# Side-chain swaps in a minibinder against a TetR family transcriptional regulator

The surface this binder covers on its target, a TetR family transcriptional regulator, is mostly helical. It is rich in alanine, glycine and leucine, with scattered charged residues and a proline-rich loop alongside. The binder has 63 residues and meets this surface with two helices. All structures and binding outcomes here are predictions from modeled complexes, not measurements.

Target sequence: MPRSVATNQEMRERSRERILGAALEVFAEKGYEAASISDVTARAGVSRGLVAYYFPSKRELAAQLLDRWLDGIAGLLAITGTPDERLAGIIDGALTAAAAGLPVQRLAISLMMQPSTHGVFAEVETRKSARLVLVEDAIREVFAARGAADPAVEEMLLRATLEGVTVKLAIYPETFPLEHVRRRLHAGYGLPAPTTPLPVPSPPVNRLRAKA

Starting binder sequence: SKKEEKKEAAKGAANFIEFMLEYYRNRLEENRDSSGDEKEKKQLKRFIEWFEKRKKKIKKALE

Predicted structure:
């Protein structure tokens, strides 16, 4: 047996991740409301029974995708360096994550803005509140180390700015001037000009407009 | 503790990175034999490269 023999828990986790990946593709292509569990089973190449075993509803599939995305934000905690290097890394990491995670970002915006599904977003955010506070505290610490008079206000303003950029990027993925905005943010904080371009936004989101 | 919570947060971030890597690798594979959109293939490869670098940084942070 040259292949590794995964534990039962590892095999279950791989099946779960495959179904979640398929769900993200379906939601990105059709939107949350038009997507069905049958679409997910067809995309994943698995039985309805297996999907129902891991995810009893479309709502739970979406909640788990949001949960994964919020875990991704905690990657900002791994950024090290001087306060300036950390701030630059947080800005660049958030902008890149917005572009690279655009399918999940569009799902999150859709669920948050619809009355019937807003509760999905709020529920996931509540479950992850401790992790989100860690990220906010880390950003406040960066601003305090930079000598900000009010690190909490600076964190809130940066977060609001990045959220606004994320929304604009989701609406205008091909034309939003992401690198110009990035340079302006660096300049506004007195940070060095970026030396490496961010990835461009992914075209799979734009393909949803050419529906079959 | 804060140290333990940061370690769990980094594990969560690594899990998301693996999820996005699988997502983009599947998208690239679906387009491998396509003659159409070389710009899309290049963009997918750049995202995969970026997530691979992030994976390495998160792994170091867990050490």
């Amino acid at each position: 047996m040259p292949r590794s023999v995964a534990t039962n828990q590892e095999m279950r986790e791989r099946s779960r991740e495959r179904i979640l990946g398929a769900a993200l593709e379906v939601f990105a292509e059709k939107g949350y409301e038009a997507a069905s569990i049958s679409d997910v089973t067809a995309r994943a190449g698995v039985s309805r029974g297996l999907v129902a075993y891991y995810f009893p509803s479309k709502r739970e599939l979406a909640a788990q995708l949001l949960d994964r995305w919020l875990d991704g934000i905690a990657g900002l905690l791994a950024i090290t360096g001087t306060p300036d290097e950390r701030l630059a890394g947080i800005i660049d990491g958030a902008l890149t994550a917005a572009a690279a995670g655009l399918p999940v970002q569009r799902l999150a915006i859709s669920l948050m803005m619809q009355p019937s599904t807003h509760g999905v977003f709020a529920e996931v955010e509540t479950r992850k509140s401790a992790r989100l506070v860690l990220v906010e505290d880390a950003i406040r610490e960066v601003f305090a180390a930079r000598g900000a008079a009010d690190p909490a206000v600076e964190e809130m303003l940066l977060r609001a700015t990045l959220e606004g950029v994320t929304v604009k990027l989701a609406i205008y993925p091909e034309t939003f001037p992401l690198e110009h905005v990035r340079r302006r943010l660096h300049a506004g904080y007195g940070l060095p000009a970026p030396t490496t371009p961010l990835p461009v936004p992914s075209p799979p989101v734009n393909r949803l407009r050419a529906k079959a | 503790s804060k140290k333990e919570e940061k370690k769990e947060a980094a594990k969560g971030a690594a899990n998301f990175i693996e999820f996005m890597l699988e997502y983009y690798r599947n998208r690239l594979e679906e387009n491998r034999d396509s003659s159409g959109d070389e710009k899309e293939k290049k963009q997918l490869k750049r995202f995969i490269e970026w997530f691979e670098k992030r994976k390495k940084k998160i792994k170091k942070a867990l050490e």

Each variant is built on and compared with the parent sequence, meaning the best design so far. Every swap is in the binder.

## Ala9 to Asp

Q: Could Ala9 to Asp weaken the interaction with the target?

A: Yes, it is predicted to weaken it. Ala9, in the binder's first helix, rests against target Arg131. Aspartate forms no salt bridge with that arginine and contacts target Leu77 instead. A carboxylate beside a nonpolar side chain probably sheds water without compensation. The parent sequence stands.

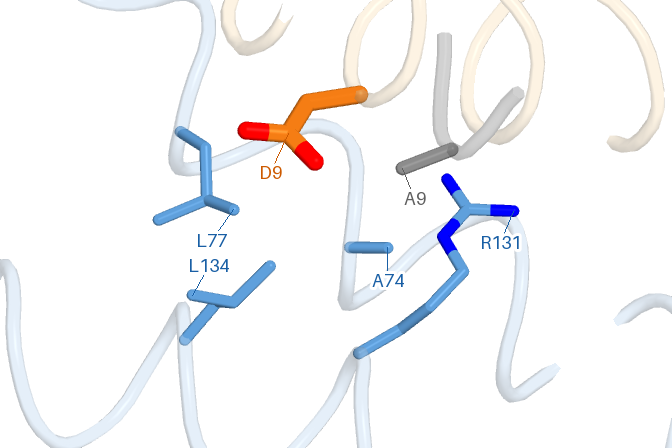
Ala9 to Asp, with the old side chain in gray, the new one in orange, and target residues including Leu77 and Arg131 in blue. Here and below, any dashes link polar atoms that lie close in one sampled model; some don't hold up in repeat predictions, and the text doesn't count them.

## Tyr24 to Leu and Trp50 to Phe

Q: Does the variant with Tyr24 to Leu and Trp50 to Phe bind more tightly than the parent sequence?

A: No, predicted binding is essentially unchanged. Leucine loses the tyrosine's hydrogen bond to the backbone of target Ala100 and most of its packing there. In the second helix, phenylalanine keeps the tryptophan's contact with target Thr96 but not Pro199. The binder also loses contact with target Pro103 and Pro201, while its Arg54 reaches target Ile79. Neither swap is kept.

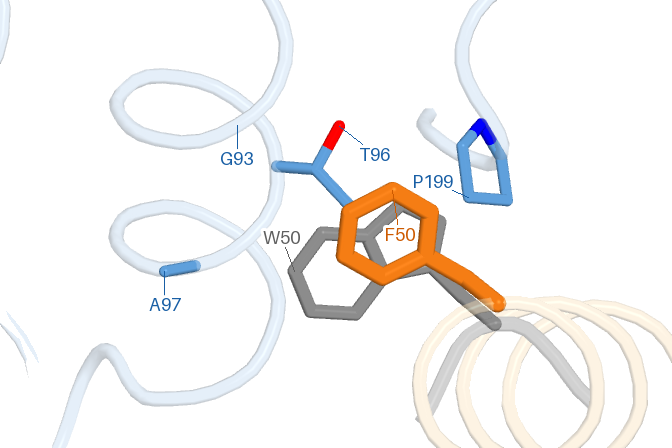
Trp50 to Phe, with target Gly93, Thr96, Ala97 and Pro199.

## Tyr24 to Leu

Q: Can I order Tyr24 to Leu alone without worrying about losing binding?

A: Yes, binding is expected to hold steady. Leucine again only grazes target Ala100, and contacts with target Pro103 and Pro201 lapse. Other binder residues may compensate: Phe16 meets target Asp71, Met20 meets target Ala100, and Gln43 hydrogen bonds to the backbone of target Pro199. The tyrosine's hydrogen bond seems dispensable, but with no gain, Tyr24 stays.

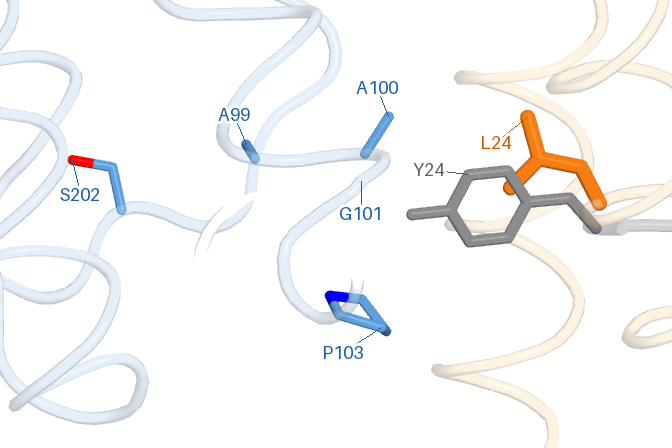
Tyr24 to Leu, with target Ala99, Ala100, Gly101 and Pro103.

## Phe16 to Tyr

Q: Could Phe16 to Tyr weaken the interaction with the target?

A: Unlikely; it is predicted to strengthen it. Either ring, projecting from the first helix, lies against target Arg68, Trp69 and Gly72. The added hydroxyl may suit these partly polar surroundings, but the unchanged contacts do not explain the gain. Tyr16 enters the parent sequence.

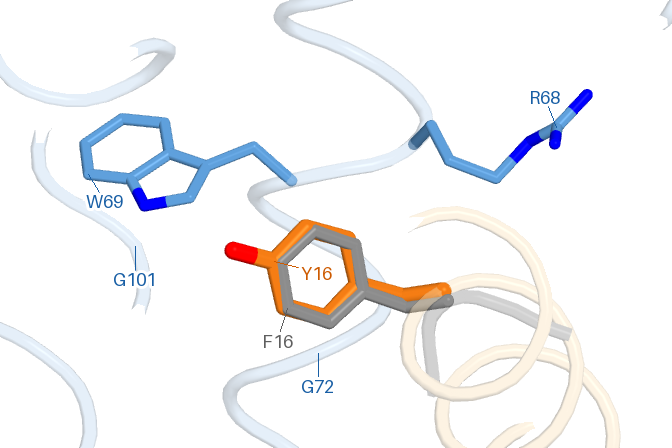
Phe16 to Tyr, with target Arg68, Trp69 and Gly72.

## Arg54 to Met and Ile58 to Val

Q: Does the variant with Arg54 to Met and Ile58 to Val bind more tightly than the parent sequence?

A: Yes, it is predicted to bind more tightly. Both positions lie in the second helix, facing target Gly75. Binder Arg54 hydrogen bonds to that glycine's backbone in the starting design, but only brushes it in the current parent sequence, as does methionine. Valine makes lighter contact there than isoleucine. Removing charge and bulk near a nonpolar surface may help, though neither swap can be credited alone. Both carry forward.

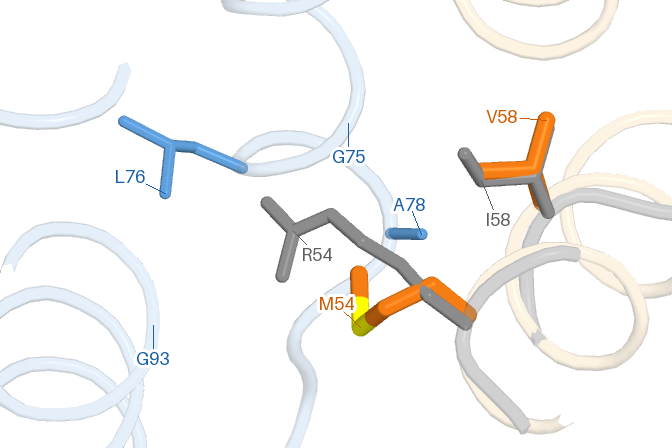
Arg54 to Met and Ile58 to Val, with target Gly75, Leu76, Ala78 and Gly93.

## Ala10 to Leu

Q: Can I order Ala10 to Leu without worrying about losing binding?

A: Yes, binding is expected to improve. Ala10, in the first helix, has no lasting contact with the target, whereas leucine reaches target Leu77. Binder Lys6 also shifts from target Leu134 to Leu77. Covering that hydrophobic side chain is a plausible source of the gain. Leu10 joins the parent sequence.

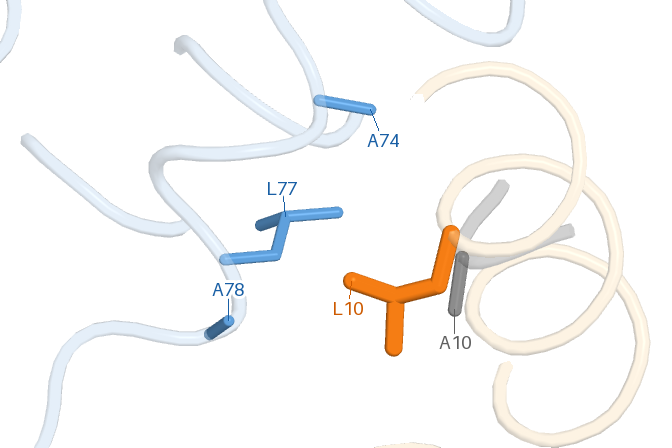
Ala10 to Leu, with target Ala74, Leu77 and Ala78.

## Ala13 to Tyr and Met20 to Phe

Q: Could Ala13 to Tyr with Met20 to Phe weaken the interaction?

A: Yes, the pair is predicted to weaken it. Binder Ala13 sits against target Ala74, close enough for a backbone-to-backbone hydrogen bond with target Asp71. Tyrosine spreads over target Gly72, Ala74 and Gly75 but loses that bond. Phenylalanine presses on target Gly101 and Val104, which methionine only skims. The rings may hinder the first helix's close approach, though their effects are not separated. Neither is kept.

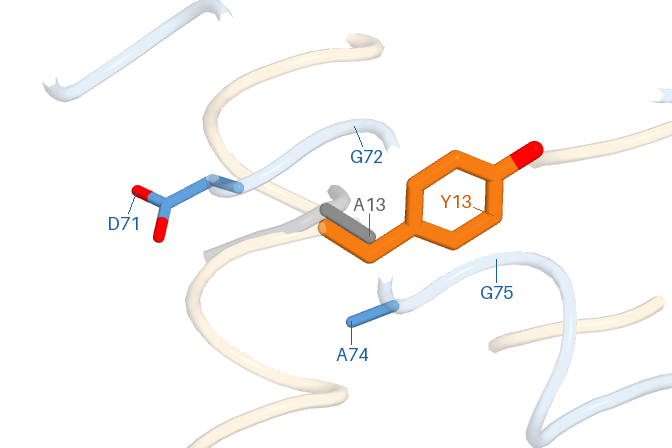
Ala13 to Tyr, with target Asp71, Gly72, Ala74 and Gly75.

## Tyr24 to Arg

Q: Does the Tyr24 to Arg variant bind more tightly than the parent sequence?

A: No; predicted binding is weaker. Arginine preserves the hydrogen bond to the backbone of target Ala100 but loses the ring's packing, while binder Gln43 gains contact with target Val200. Since leucine gives up most of that packing without penalty, the likelier problem is a charge in a largely nonpolar spot. Tyr24 stays.

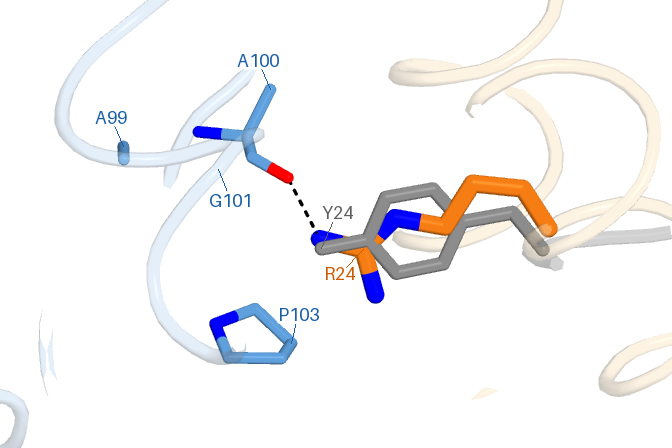
Tyr24 to Arg, with target Ala99, Ala100, Gly101 and Pro103.

## Phe19 to Glu and Tyr24 to Val

Q: Can I order Phe19 to Glu with Tyr24 to Val without worrying about losing binding?

A: No, predicted binding drops sharply. Phe19, in the first helix, nestles among target Leu20, Gly21, Leu24, Leu65 and Arg68. Glutamate forms a salt bridge with that arginine, but leaves the leucines and approaches the like charge of target Glu17. Valine makes no stable target contact, and binder Tyr23 comes away from target Leu24 and Pro103. Lost hydrophobic burial probably outweighs the salt bridge, and both swaps may contribute. Both are dropped.

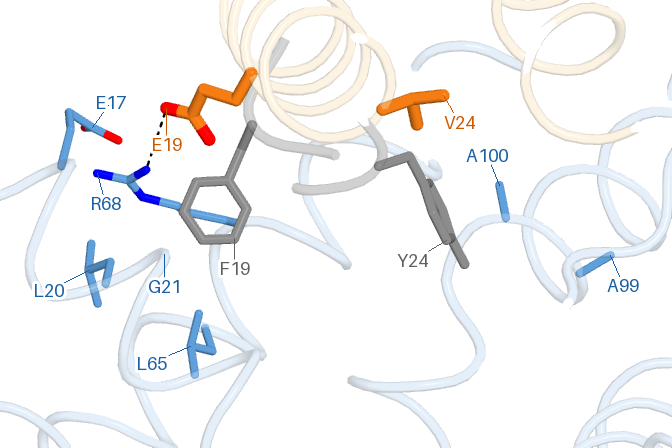
Phe19 to Glu and Tyr24 to Val, with target Glu17, Leu20, Leu65, Arg68 and Ala100.

## Ala13 to Thr and Phe19 to His

Q: Could Ala13 to Thr with Phe19 to His weaken the interaction?

A: Yes, the modeled interaction is weaker. Threonine hydrogen bonds to the backbone of target Asp71 and Gly75 but gives up alanine's contact with target Ala74. Histidine hydrogen bonds to target Glu17 and Arg68 while leaving the leucines that phenylalanine covers. Polar bonds seem a poor exchange for nonpolar packing here, though either swap could be responsible. The parent sequence stands.

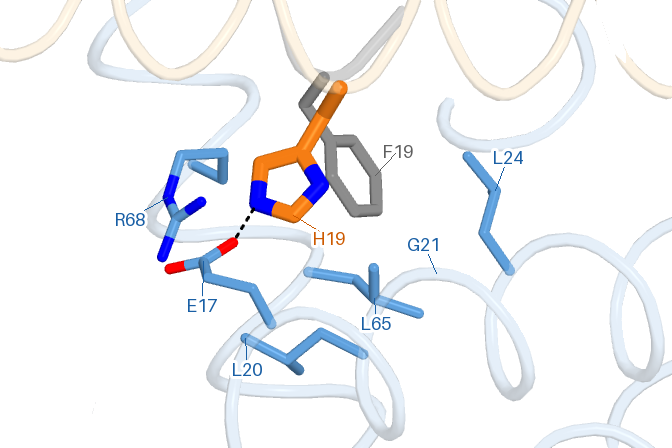
Phe19 to His, with target Glu17, Leu20, Leu24, Leu65 and Arg68.

## Ala9 to Lys and Asn26 to His

Q: Does the variant with Ala9 to Lys and Asn26 to His bind more tightly than the parent sequence?

A: No; computed binding is weaker. Lysine trades alanine's snug contact with target Arg131 for glancing ones. Farther along the first helix, histidine gains a hydrogen bond to target Glu25, which asparagine hardly reaches. Taken with the aspartate variant, this suggests that position 9 tolerates neither charge, although histidine could share the blame. Neither swap is kept.

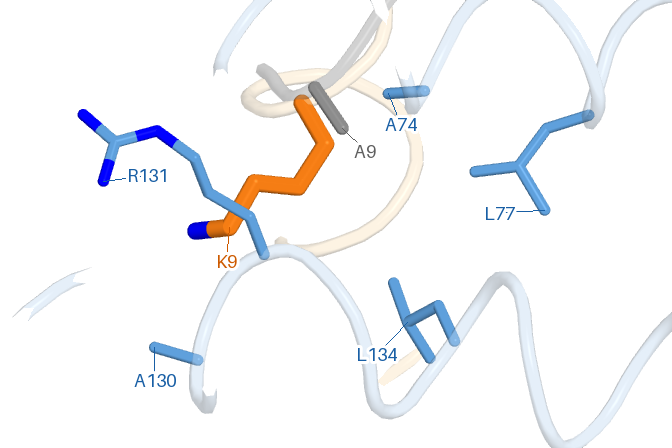
Ala9 to Lys, with target Ala74, Ala130, Arg131 and Leu134.

## Val58 to Tyr

Q: Can I order Val58 to Tyr without worrying about losing binding?

A: No, binding is expected to drop. Tyrosine makes fuller contact than valine with target Gly75 and Ala78, but binder Ala61 loses its own contact with that alanine. The large ring may prop the end of the second helix away from the target. Val58 stays.

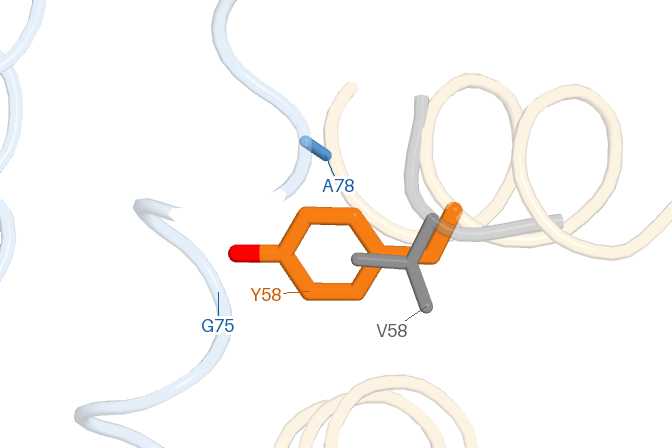
Val58 to Tyr, with target Gly75 and Ala78.

## Lys6 to Arg

Q: Could Lys6 to Arg weaken the interaction with the target?

A: Unlikely; it is predicted to stay similar. Early in the first helix, lysine leans on target Leu77, whereas arginine hydrogen bonds to that residue's backbone. The charge is conserved, and the two interactions appear to be an even trade. Lys6 stays.

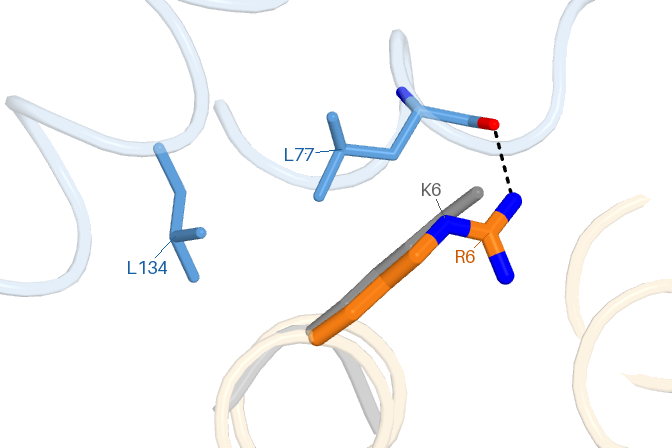
Lys6 to Arg, with target Leu77 and Leu134.

## Glu8 to Ile and Phe19 to Asn

Q: Does the variant with Glu8 to Ile and Phe19 to Asn bind more tightly than the parent sequence?

A: No; predicted binding is weaker. Binder Glu8 only grazes target Arg131, and isoleucine finds no lasting partner. Asparagine retains target Arg68 but loses the leucine patch, and binder Tyr23 again parts from target Leu24 and Pro103. Position 19 is the likelier cause, though it is not tested alone. Both swaps are dropped.

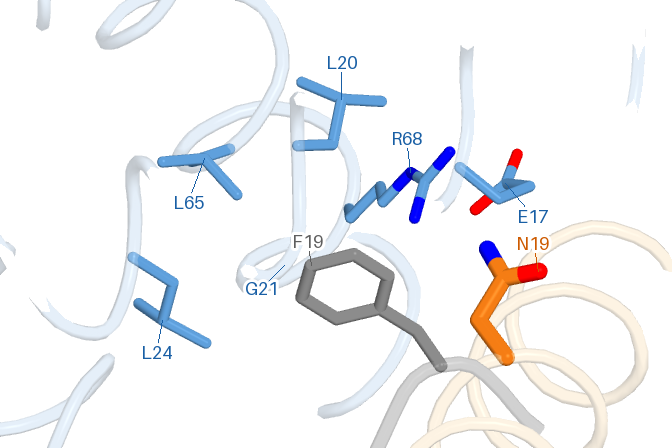
Phe19 to Asn, with target Leu20, Leu24, Leu65 and Arg68.

## Glu49 to Ala

Q: Can I order Glu49 to Ala without worrying about losing binding?

A: Yes, binding is expected to hold steady. Neither side chain at this second-helix position engages the target consistently, which probably explains why removing the charge matters little. The parent sequence keeps Glu49.

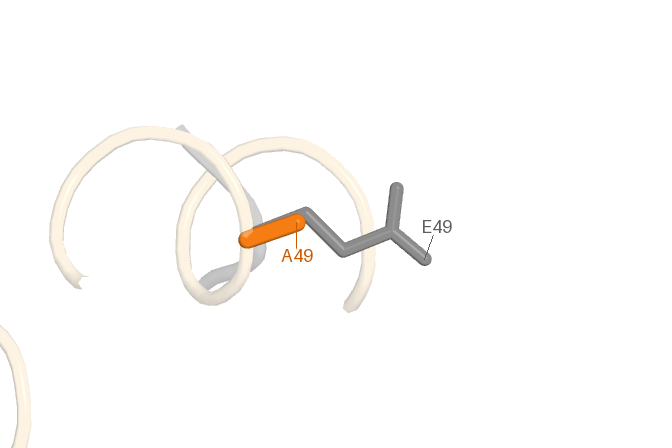
Glu49 to Ala, with no target residue near enough to be drawn.

## Arg46 to Ala

Q: Could Arg46 to Ala weaken the interaction with the target?

A: Unlikely; predicted binding stays similar. Arg46, in the second helix, hydrogen bonds to the backbone of target Leu198 and lies against target Pro199. Alanine loses the bond but keeps the proline contact. The bond to this loop may be worth little because water can replace it. Arg46 stays.

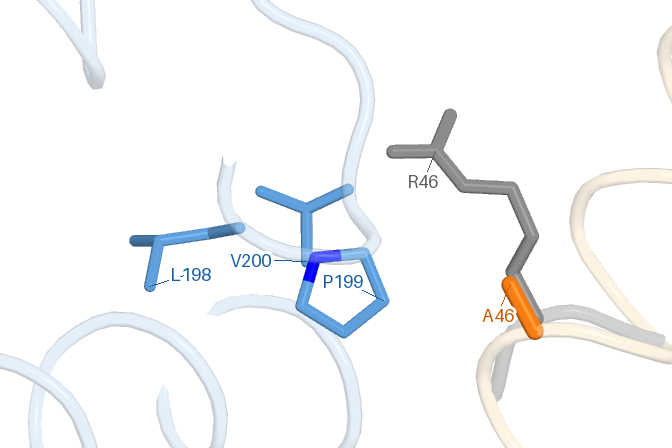
Arg46 to Ala, with target Leu198, Pro199 and Val200.

## What this target wants from a binder

The best design carries Ala10 to Leu, Phe16 to Tyr, Arg54 to Met and Ile58 to Val. It is predicted to bind far better than the starting design, and its interface is modeled with confidence.

Final binder sequence: SKKEEKKEALKGAANYIEFMLEYYRNRLEENRDSSGDEKEKKQLKRFIEWFEKMKKKVKKALE

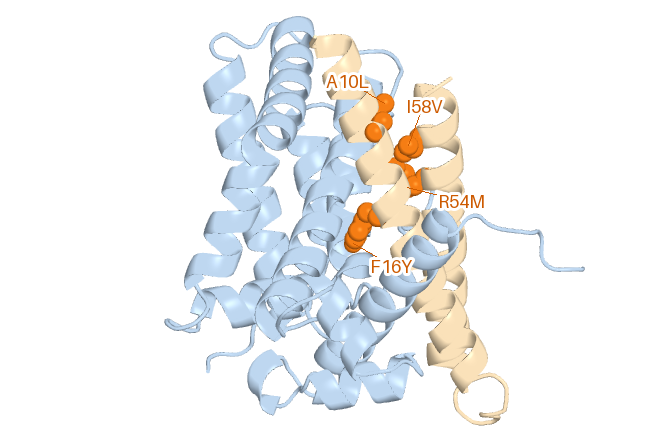
The final complex, with the target in pale blue, the binder in pale orange, and side chains that differ from the start as orange spheres.

On the binder's first helix, the predictions favor leucine at position 10 against target Leu77, tyrosine at 16 against target Arg68 and Trp69, and phenylalanine at 19 in the target's leucine patch, with binder Tyr23 alongside. They also favor alanine at the close-fitting positions 9 and 13. The evidence for 13 and 19 comes only from paired swaps. Position 24 accepts tyrosine or leucine.

On the second helix, binder Phe47, Trp50 and Phe51 gather around target Ala100, and methionine at 54 with valine at 58 is the preferred pair near target Gly75. Binder positions 46 and 49 each tolerate alanine.

The predictions argue against charge at binder positions 9 and 24, large rings at 13 and 58, and polar side chains at 19, even when these gain a hydrogen bond or salt bridge.